Designing a minibinder against a bacterial tRNA-specific adenosine deaminase

This site on tRNA-specific adenosine deaminase asks a binder to satisfy several kinds of chemistry at once. An exposed strand offers backbone hydrogen bonds, a neighboring helix adds an aromatic and hydrophobic surface, and both acidic and basic side chains lie around them. Every structure and binding outcome here is a prediction from a modeled interface, and none has been measured.

Target sequence: MENNFKIHHQWMKKALSLAQKAENLEDVPVGAVIVDNYGNLIAQGHNCKKRNNDPTGHAEIVAIRQASQKLQSCYLEKCVLYVTLEPCIMCTGAIIHSRIGLLVYGIDDPKTGAIRTVLNLPDSNASNHRLPVISGILKQDCQQHLQEWFKKIRDKKIIYIK

Starting binder, 77 residues: MKKIKRFKNGSTVEVRLNEKGRLWVRFEKPDDGFYQVSVPADSDEIELPVPEEFEEKVIVIDLEVPDGRKVRLILKQ

Co-folded model of the target and the binder:
Amino acid sequence: MENNFKIHHQWMKKALSLAQKAENLEDVPVGAVIVDNYGNLIAQGHNCKKRNNDPTGHAEIVAIRQASQKLQSCYLEKCVLYVTLEPCIMCTGAIIHSRIGLLVYGIDDPKTGAIRTVLNLPDSNASNHRLPVISGILKQDCQQHLQEWFKKIRDKKIIYIK
Amino acid sequence: MKKIKRFKNGSTVEVRLNEKGRLWVRFEKPDDGFYQVSVPADSDEIELPVPEEFEEKVIVIDLEVPDGRKVRLILKQ
């Protein structure tokens, strides 16, 4: 497990920057990066579900696919995934299947969080990978950004449909 | 199982162990929120980092997992 919380803050800042730069009024602004155990950025992604008409277009899925292609591997055991918002059931399943070595996320998702908030998929009998997790990295910044985005949706009277 | 240790500066470390043998360690500061680390207790000795903001360099906590096996948790910078 990574032994330096400053490094985790640095990569979460990058993930949050991706969410901010790619923000639109239709996609929940989530950013993700994947880093190897030498500190190299391997992959990055942002939520693109609505803009790409892709129901699987979550930041985590985009990043995992990039990392797997770059490393020519189905397994990312030596990688850390950073994501601004707790993964949903789809993304948690992908994280488990790819054997991500460490998941780091910013804020819990009270609606769909599948690491521990709504479900605990890592501990389920269906999980073949006992996923290590760190949560709360850049929590305040991630929360503020998401809250400001939802305020924009409310002010424009846009009905958000996940 | 749940253990809480409080430090002189008001920070806390809370350790929980669920029925599936997962350790949950929460590092909390009085005014700055918290971090949580969650790992399976799959060995008899587990080493996790302590955030730099904590004064203590090493914290040792002895636990018993649900199957009766003893686990030593070492939290260090």

In the starting model, the binder's fourth strand pairs with the target's edge strand, Gln36 and Ser38 making backbone hydrogen bonds to target Ser135 and Val133. One flank of the binder meets target Phe5 and His9, and the other meets target Asp123 and Arg130. Each step mutates the best design so far and is compared with it.

1. Phe34Tyr adds a hydroxyl to a fourth-strand ring that rests against target Lys139. Predicted binding is essentially flat, and the starting design stays. The tyrosine keeps the lysine contact, while binder Lys20 loses a backbone hydrogen bond to target Arg130. The hydroxyl appears to add little.

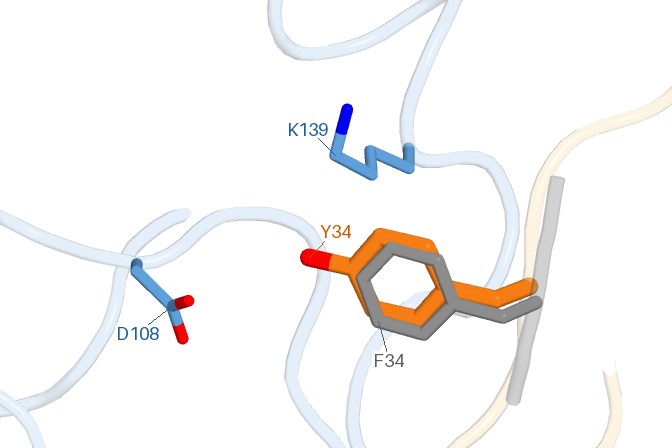
Phe34Tyr with target Asp108 and Lys139, with the old side chain gray, the new one orange and target residues blue. Dashes in these pictures mark polar contacts in a single prediction; a bond that most other predictions lack is treated as absent in the text.

2. Arg22Tyr replaces a third-strand arginine that forms a salt bridge with target Asp123 and hydrogen bonds to the backbone of target Leu131, despite lying near the like-charged target Arg130. The predicted change in binding is a decrease. The binder docks differently, with the tyrosine against Arg130. The arginine's polar bonds probably help fix the original orientation.

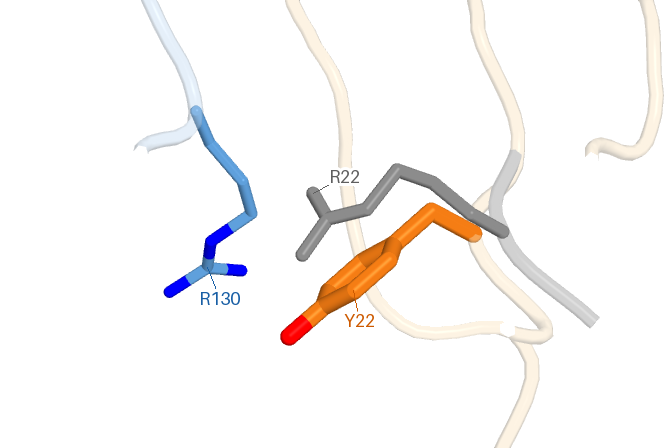
Arg22Tyr with target Arg130, the two binders superposed.

3. Leu48Phe enlarges a fifth-strand residue that has no consistent contact with the target. With this mutation, affinity is expected to fall. The ring only grazes target Met1, and the contacts do not explain the loss.

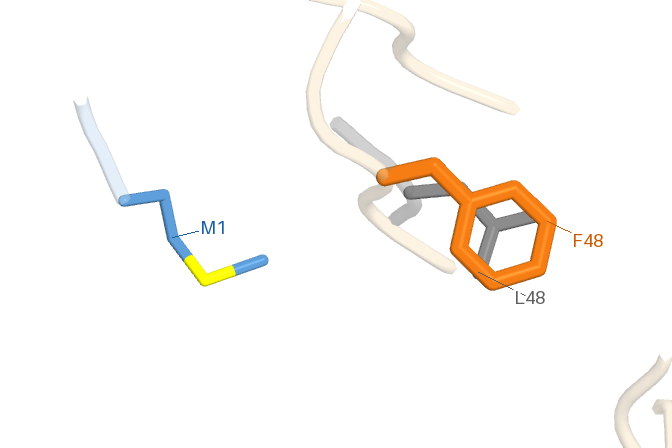
Leu48Phe with target Met1.

4. Tyr35Arg changes a fourth-strand residue that lies against target Phe5, His9, Gly136 and Ile137 and hydrogen bonds to His9. The variant is predicted to be a weaker binder. Arginine still reaches Phe5 and Ile137 and bonds to His9, so much of the contact survives. Its positive charge may be unwelcome beside the histidine.

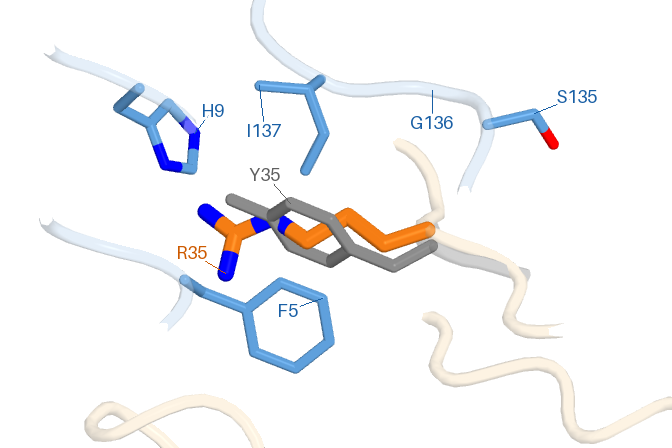
Tyr35Arg with target Phe5, His9, Gly136 and Ile137.

5. Arg22Glu/Tyr35Phe/Ser38His reverses the charge facing target Asp123, removes the hydroxyl by target His9, and enlarges the residue paired with target Val133. The modeled interaction weakens. In a different docking arrangement, Glu22 forms a salt bridge with target Arg130, Phe35 meets target Ile134, and His38 bonds to Asp123 instead of pairing with Val133. No single mutation can be blamed, though replacing Arg22 again coincides with a shifted binder.

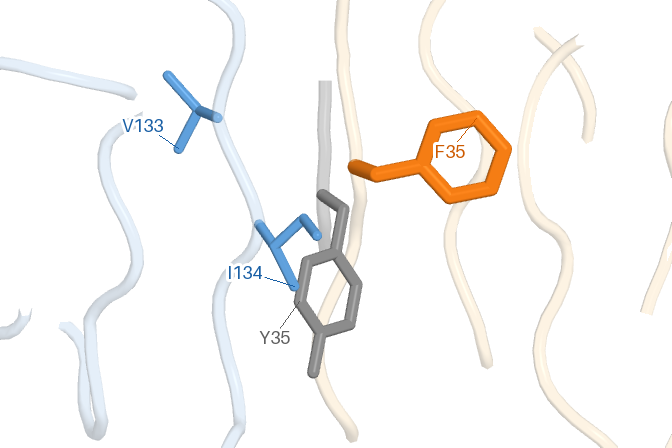
Tyr35Phe with target Val133 and Ile134, the two binders superposed.

6. Pro40Ile alters a fourth-strand proline that sits against target Arg130. Predicted binding goes down. Isoleucine keeps that contact, and binder Gln36 even gains a hydrogen bond to target Arg116. The contacts offer no explanation, but proline's constrained backbone may help shape this end of the strand.

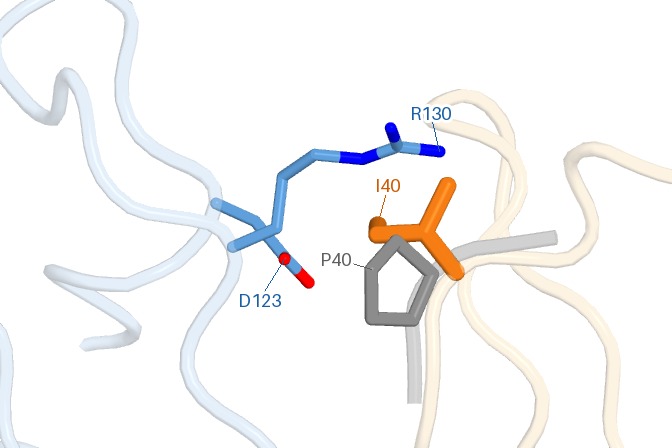
Pro40Ile with target Asp123 and Arg130.

7. Tyr35Glu puts an acid in place of the ring that contacts target Phe5, His9, Gly136 and Ile137. The prediction is an increase in binding, and this becomes the best design so far. Glutamate lies along Phe5 and Ile137 and hydrogen bonds to His9. Arginine had the same partners and fared worse than tyrosine, so the difference is probably charge: a carboxylate is a good acceptor for a histidine NH, and the target also has lysines in this region.

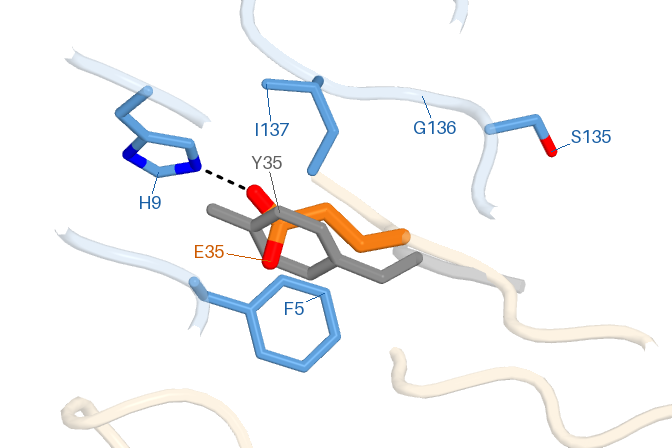
Tyr35Glu with target Phe5, His9, Gly136 and Ile137.

8. Glu35Ser shortens and neutralizes the side chain that now reaches target Phe5, Ile137 and His9. Affinity is predicted to drop. Serine touches only target Gly136, and a new hydrogen bond from binder Lys20 to the backbone of target Asp123 does not compensate. This position seems to need length as well as a suitable polar end.

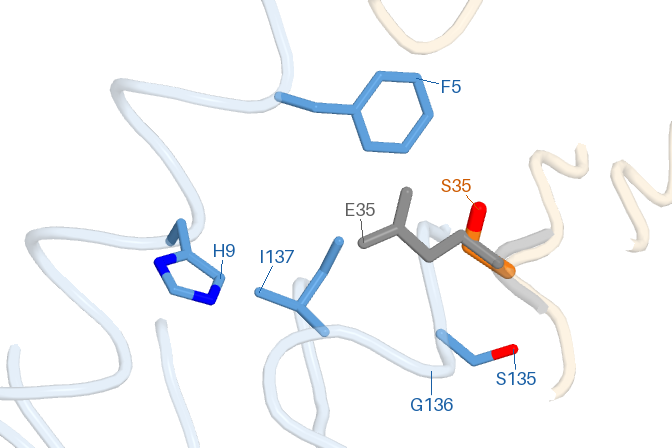
Glu35Ser with target Phe5, His9, Gly136 and Ile137.

9. Trp24Tyr trims a third-strand ring that only brushes target Arg116. The result is a stronger binder in the model, and it is carried forward along with Glu35. Tyrosine lightly touches target Asn120 and Asp123, while binder Pro49 loses contact with target Asn3. A smaller ring may sit more easily at this polar edge, but such faint contacts do not account for the gain.

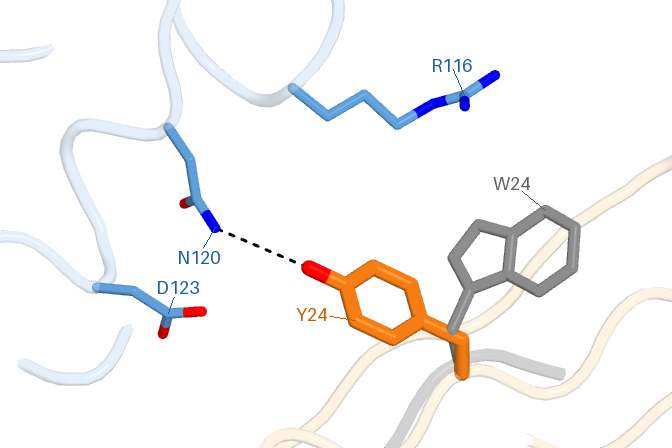
Trp24Tyr with target Arg116, Asn120 and Asp123.

10. Val37Asn places an amide in the middle of the pairing strand, where valine rests on target Ile134. The predicted interaction weakens sharply, and the binder can no longer be placed reliably. Burying a polar group against isoleucine is probably costly, and asparagine also favors strand geometry much less than valine does.

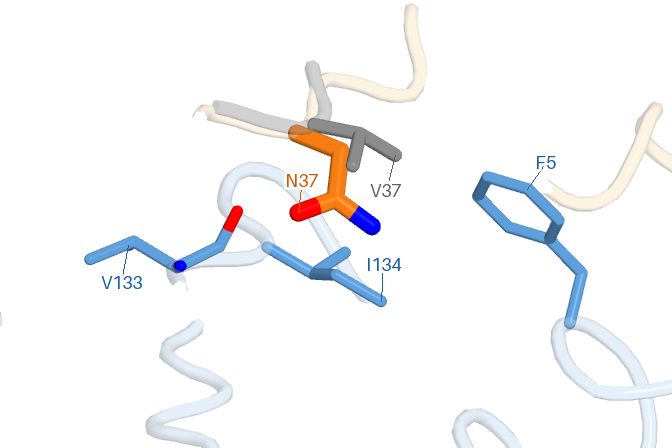
Val37Asn, superposed on the earlier complex, with target Phe5, Val133 and Ile134.

11. Gln36Glu adds a charge to the residue whose backbone pairs with target Ser135. Predicted binding is about level, so Gln36 stays. The pairing survives and glutamate forms a salt bridge with target Arg116, but binder Arg26 now lies close to that same arginine. Their repulsion, or the cost of stripping water from the charges, may cancel the benefit.

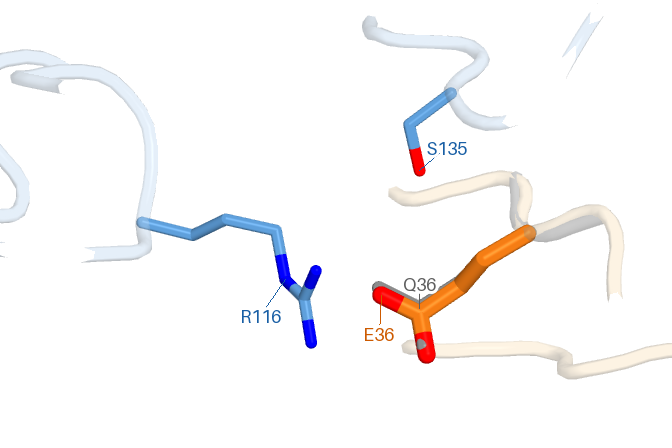
Gln36Glu with target Arg116 and Ser135.

12. Glu35Gln/Gln36Arg/Pro40Leu neutralizes the partner of target His9, adds a positive charge to the residue paired with target Ser135, and replaces the proline against target Arg130. The computed change is a large decrease in binding, with no dependable model of the complex. Losing the acid, placing arginine near target Arg116 and loosening the backbone could all contribute, but their effects cannot be separated.

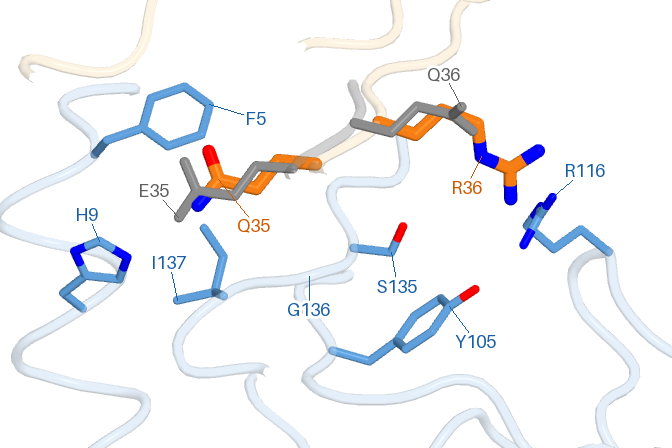
Glu35Gln and Gln36Arg with target Phe5, His9, Arg116 and Ser135.

13. Asn18Arg/Val50Met/Glu55Pro changes a second-strand residue that hydrogen bonds to target Asp123, a loop residue that skims target Phe5, and a loop residue with no regular target contact. Affinity is expected to rise, and all three mutations are kept. Neither Arg18 nor Pro55 holds a lasting contact, Met50 still only skims Phe5, and binder Pro49 regains target Asn3. The benefit may be indirect, perhaps through loop shape or overall charge, and no one mutation can take the credit.

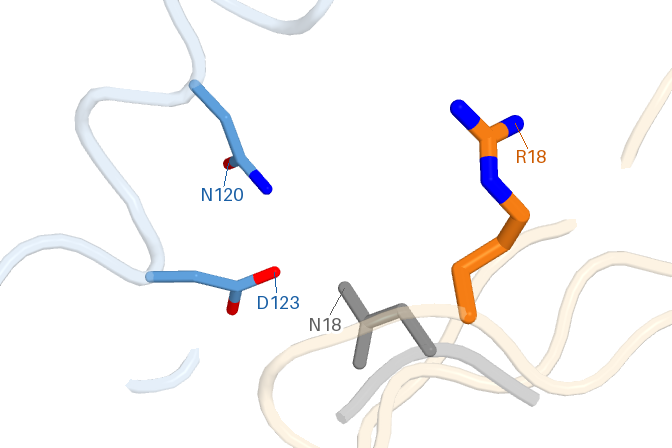
Asn18Arg with target Asn120 and Asp123.

14. Phe34Tyr/Val37Ile/Ser38Thr enlarges three fourth-strand residues. At this point Phe34 grazes target Arg116, Gly136 and Lys139, Val37 sits against target Phe5 and Ile134, and Ser38 pairs with target Val133. The variant is predicted to be a much weaker binder. Yet Ile37 and Thr38 keep those contacts, Tyr34 hydrogen bonds to target Asp108 and Arg116, and the loop around binder Lys20 trades packing for hydrogen bonds. Phe34Tyr alone was neutral in the starting design, so crowding at 37 or 38 is plausible, though untested.

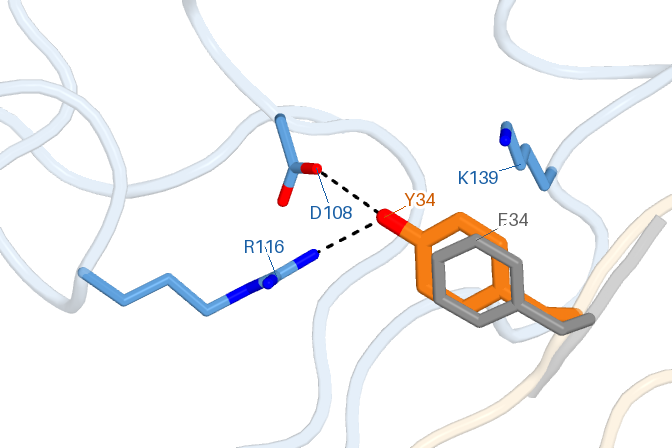
Phe34Tyr with target Asp108, Arg116 and Lys139.

15. Asp31Asn/Gln36Glu/Asp42Glu changes a loop residue that brushes target Gln140, the residue paired with target Ser135, and the loop acid that forms a salt bridge with target Arg130. The modeled interaction persists largely unaltered, and the mutations are not kept. Asn31 and Glu42 preserve the earlier contacts, and Glu36 again reaches target Arg116. Either acid seems able to serve at position 42.

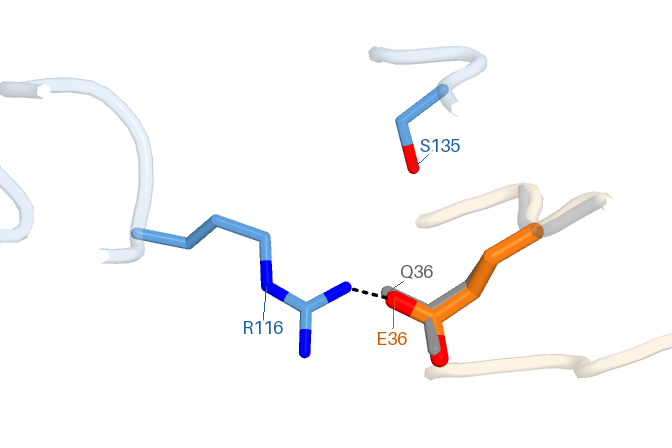
Gln36Glu with target Arg116 and Ser135.

16. Glu35Leu/Val39Leu/Pro51Met replaces the acid bonded to target His9, the strand valine against target Pro132, and the loop proline against target Phe5. Predicted binding falls steeply. Leu35 covers target Phe5, Gly136 and Ile137 but cannot hydrogen bond to His9, Leu39 keeps Pro132, and Met51 loses Phe5. The lost hydrogen bond and proline contact are likely contributors, although neither is isolated here.

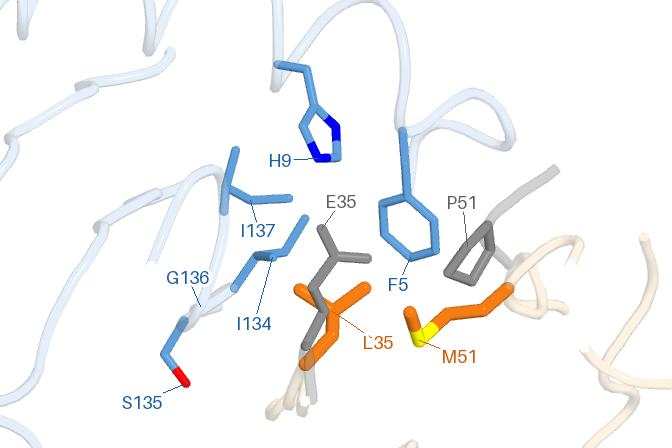
Glu35Leu and Pro51Met with target Phe5, His9, Gly136 and Ile137.

17. Gln36Glu returns alone, now in the design carrying Arg18, Met50 and Pro55, at the residue paired with target Ser135. The prediction is no appreciable change in binding, and glutamine stays. The backbone pairing holds and the salt bridge to target Arg116 forms again, suggesting that this ion pair earns about as much as it costs.

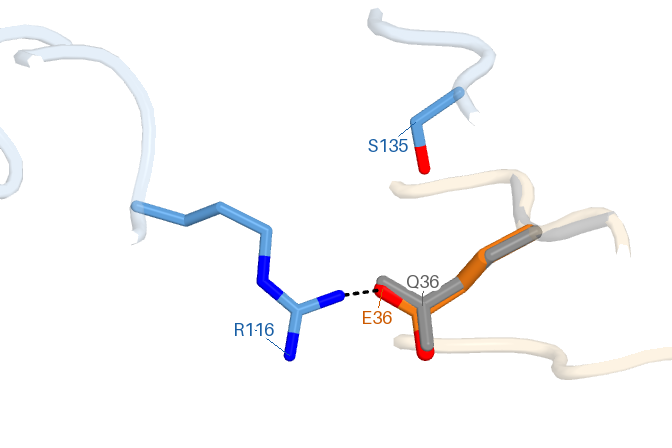
Gln36Glu with target Arg116 and Ser135.

The best design overall comes from step 13 and carries Asn18Arg/Trp24Tyr/Tyr35Glu/Val50Met/Glu55Pro. It is predicted to bind far better than the starting design, and its interface is modeled with confidence.

Final binder: MKKIKRFKNGSTVEVRLREKGRLYVRFEKPDDGFEQVSVPADSDEIELPMPEEFPEKVIVIDLEVPDGRKVRLILKQ

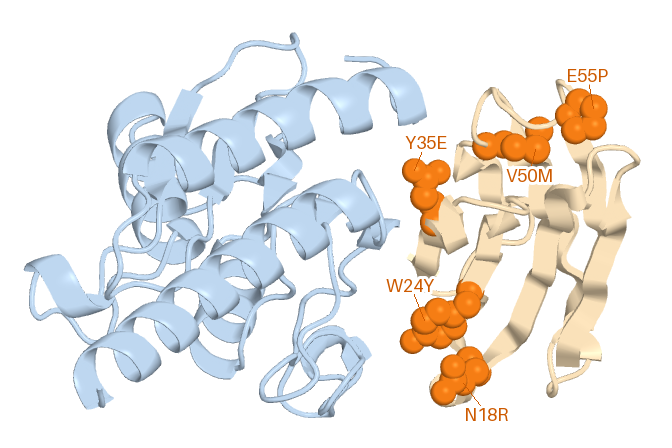
The final complex, with the target pale blue, the binder pale orange and the side chains that differ from the start as orange spheres.

The predictions favor a binder that extends the target's sheet, with the backbones of positions 36 and 38 paired to target Ser135 and Val133. Position 37 needs a compact hydrophobic side chain, here valine, against target Phe5 and Ile134. Binder Phe27, Pro49 and Pro51 also surround Phe5, and Val39 covers target Pro132. Position 35 does best with glutamate, which is long enough to lie along target Phe5 and Ile137 and can hydrogen bond to target His9. On the other flank, the models favor keeping Arg22 for target Asp123 and the Leu131 backbone, with Pro40 and an acid at 42 against target Arg130. At the rim, tyrosine is preferred to tryptophan at 24.

The predictions argue against a polar residue at 37, a short or positive one at 35, and replacing Arg22 or Pro40. More tentatively, they discourage extra bulk along the pairing strand. An added salt bridge to target Arg116 brings no predicted gain, so a new contact is not in itself evidence of a better design.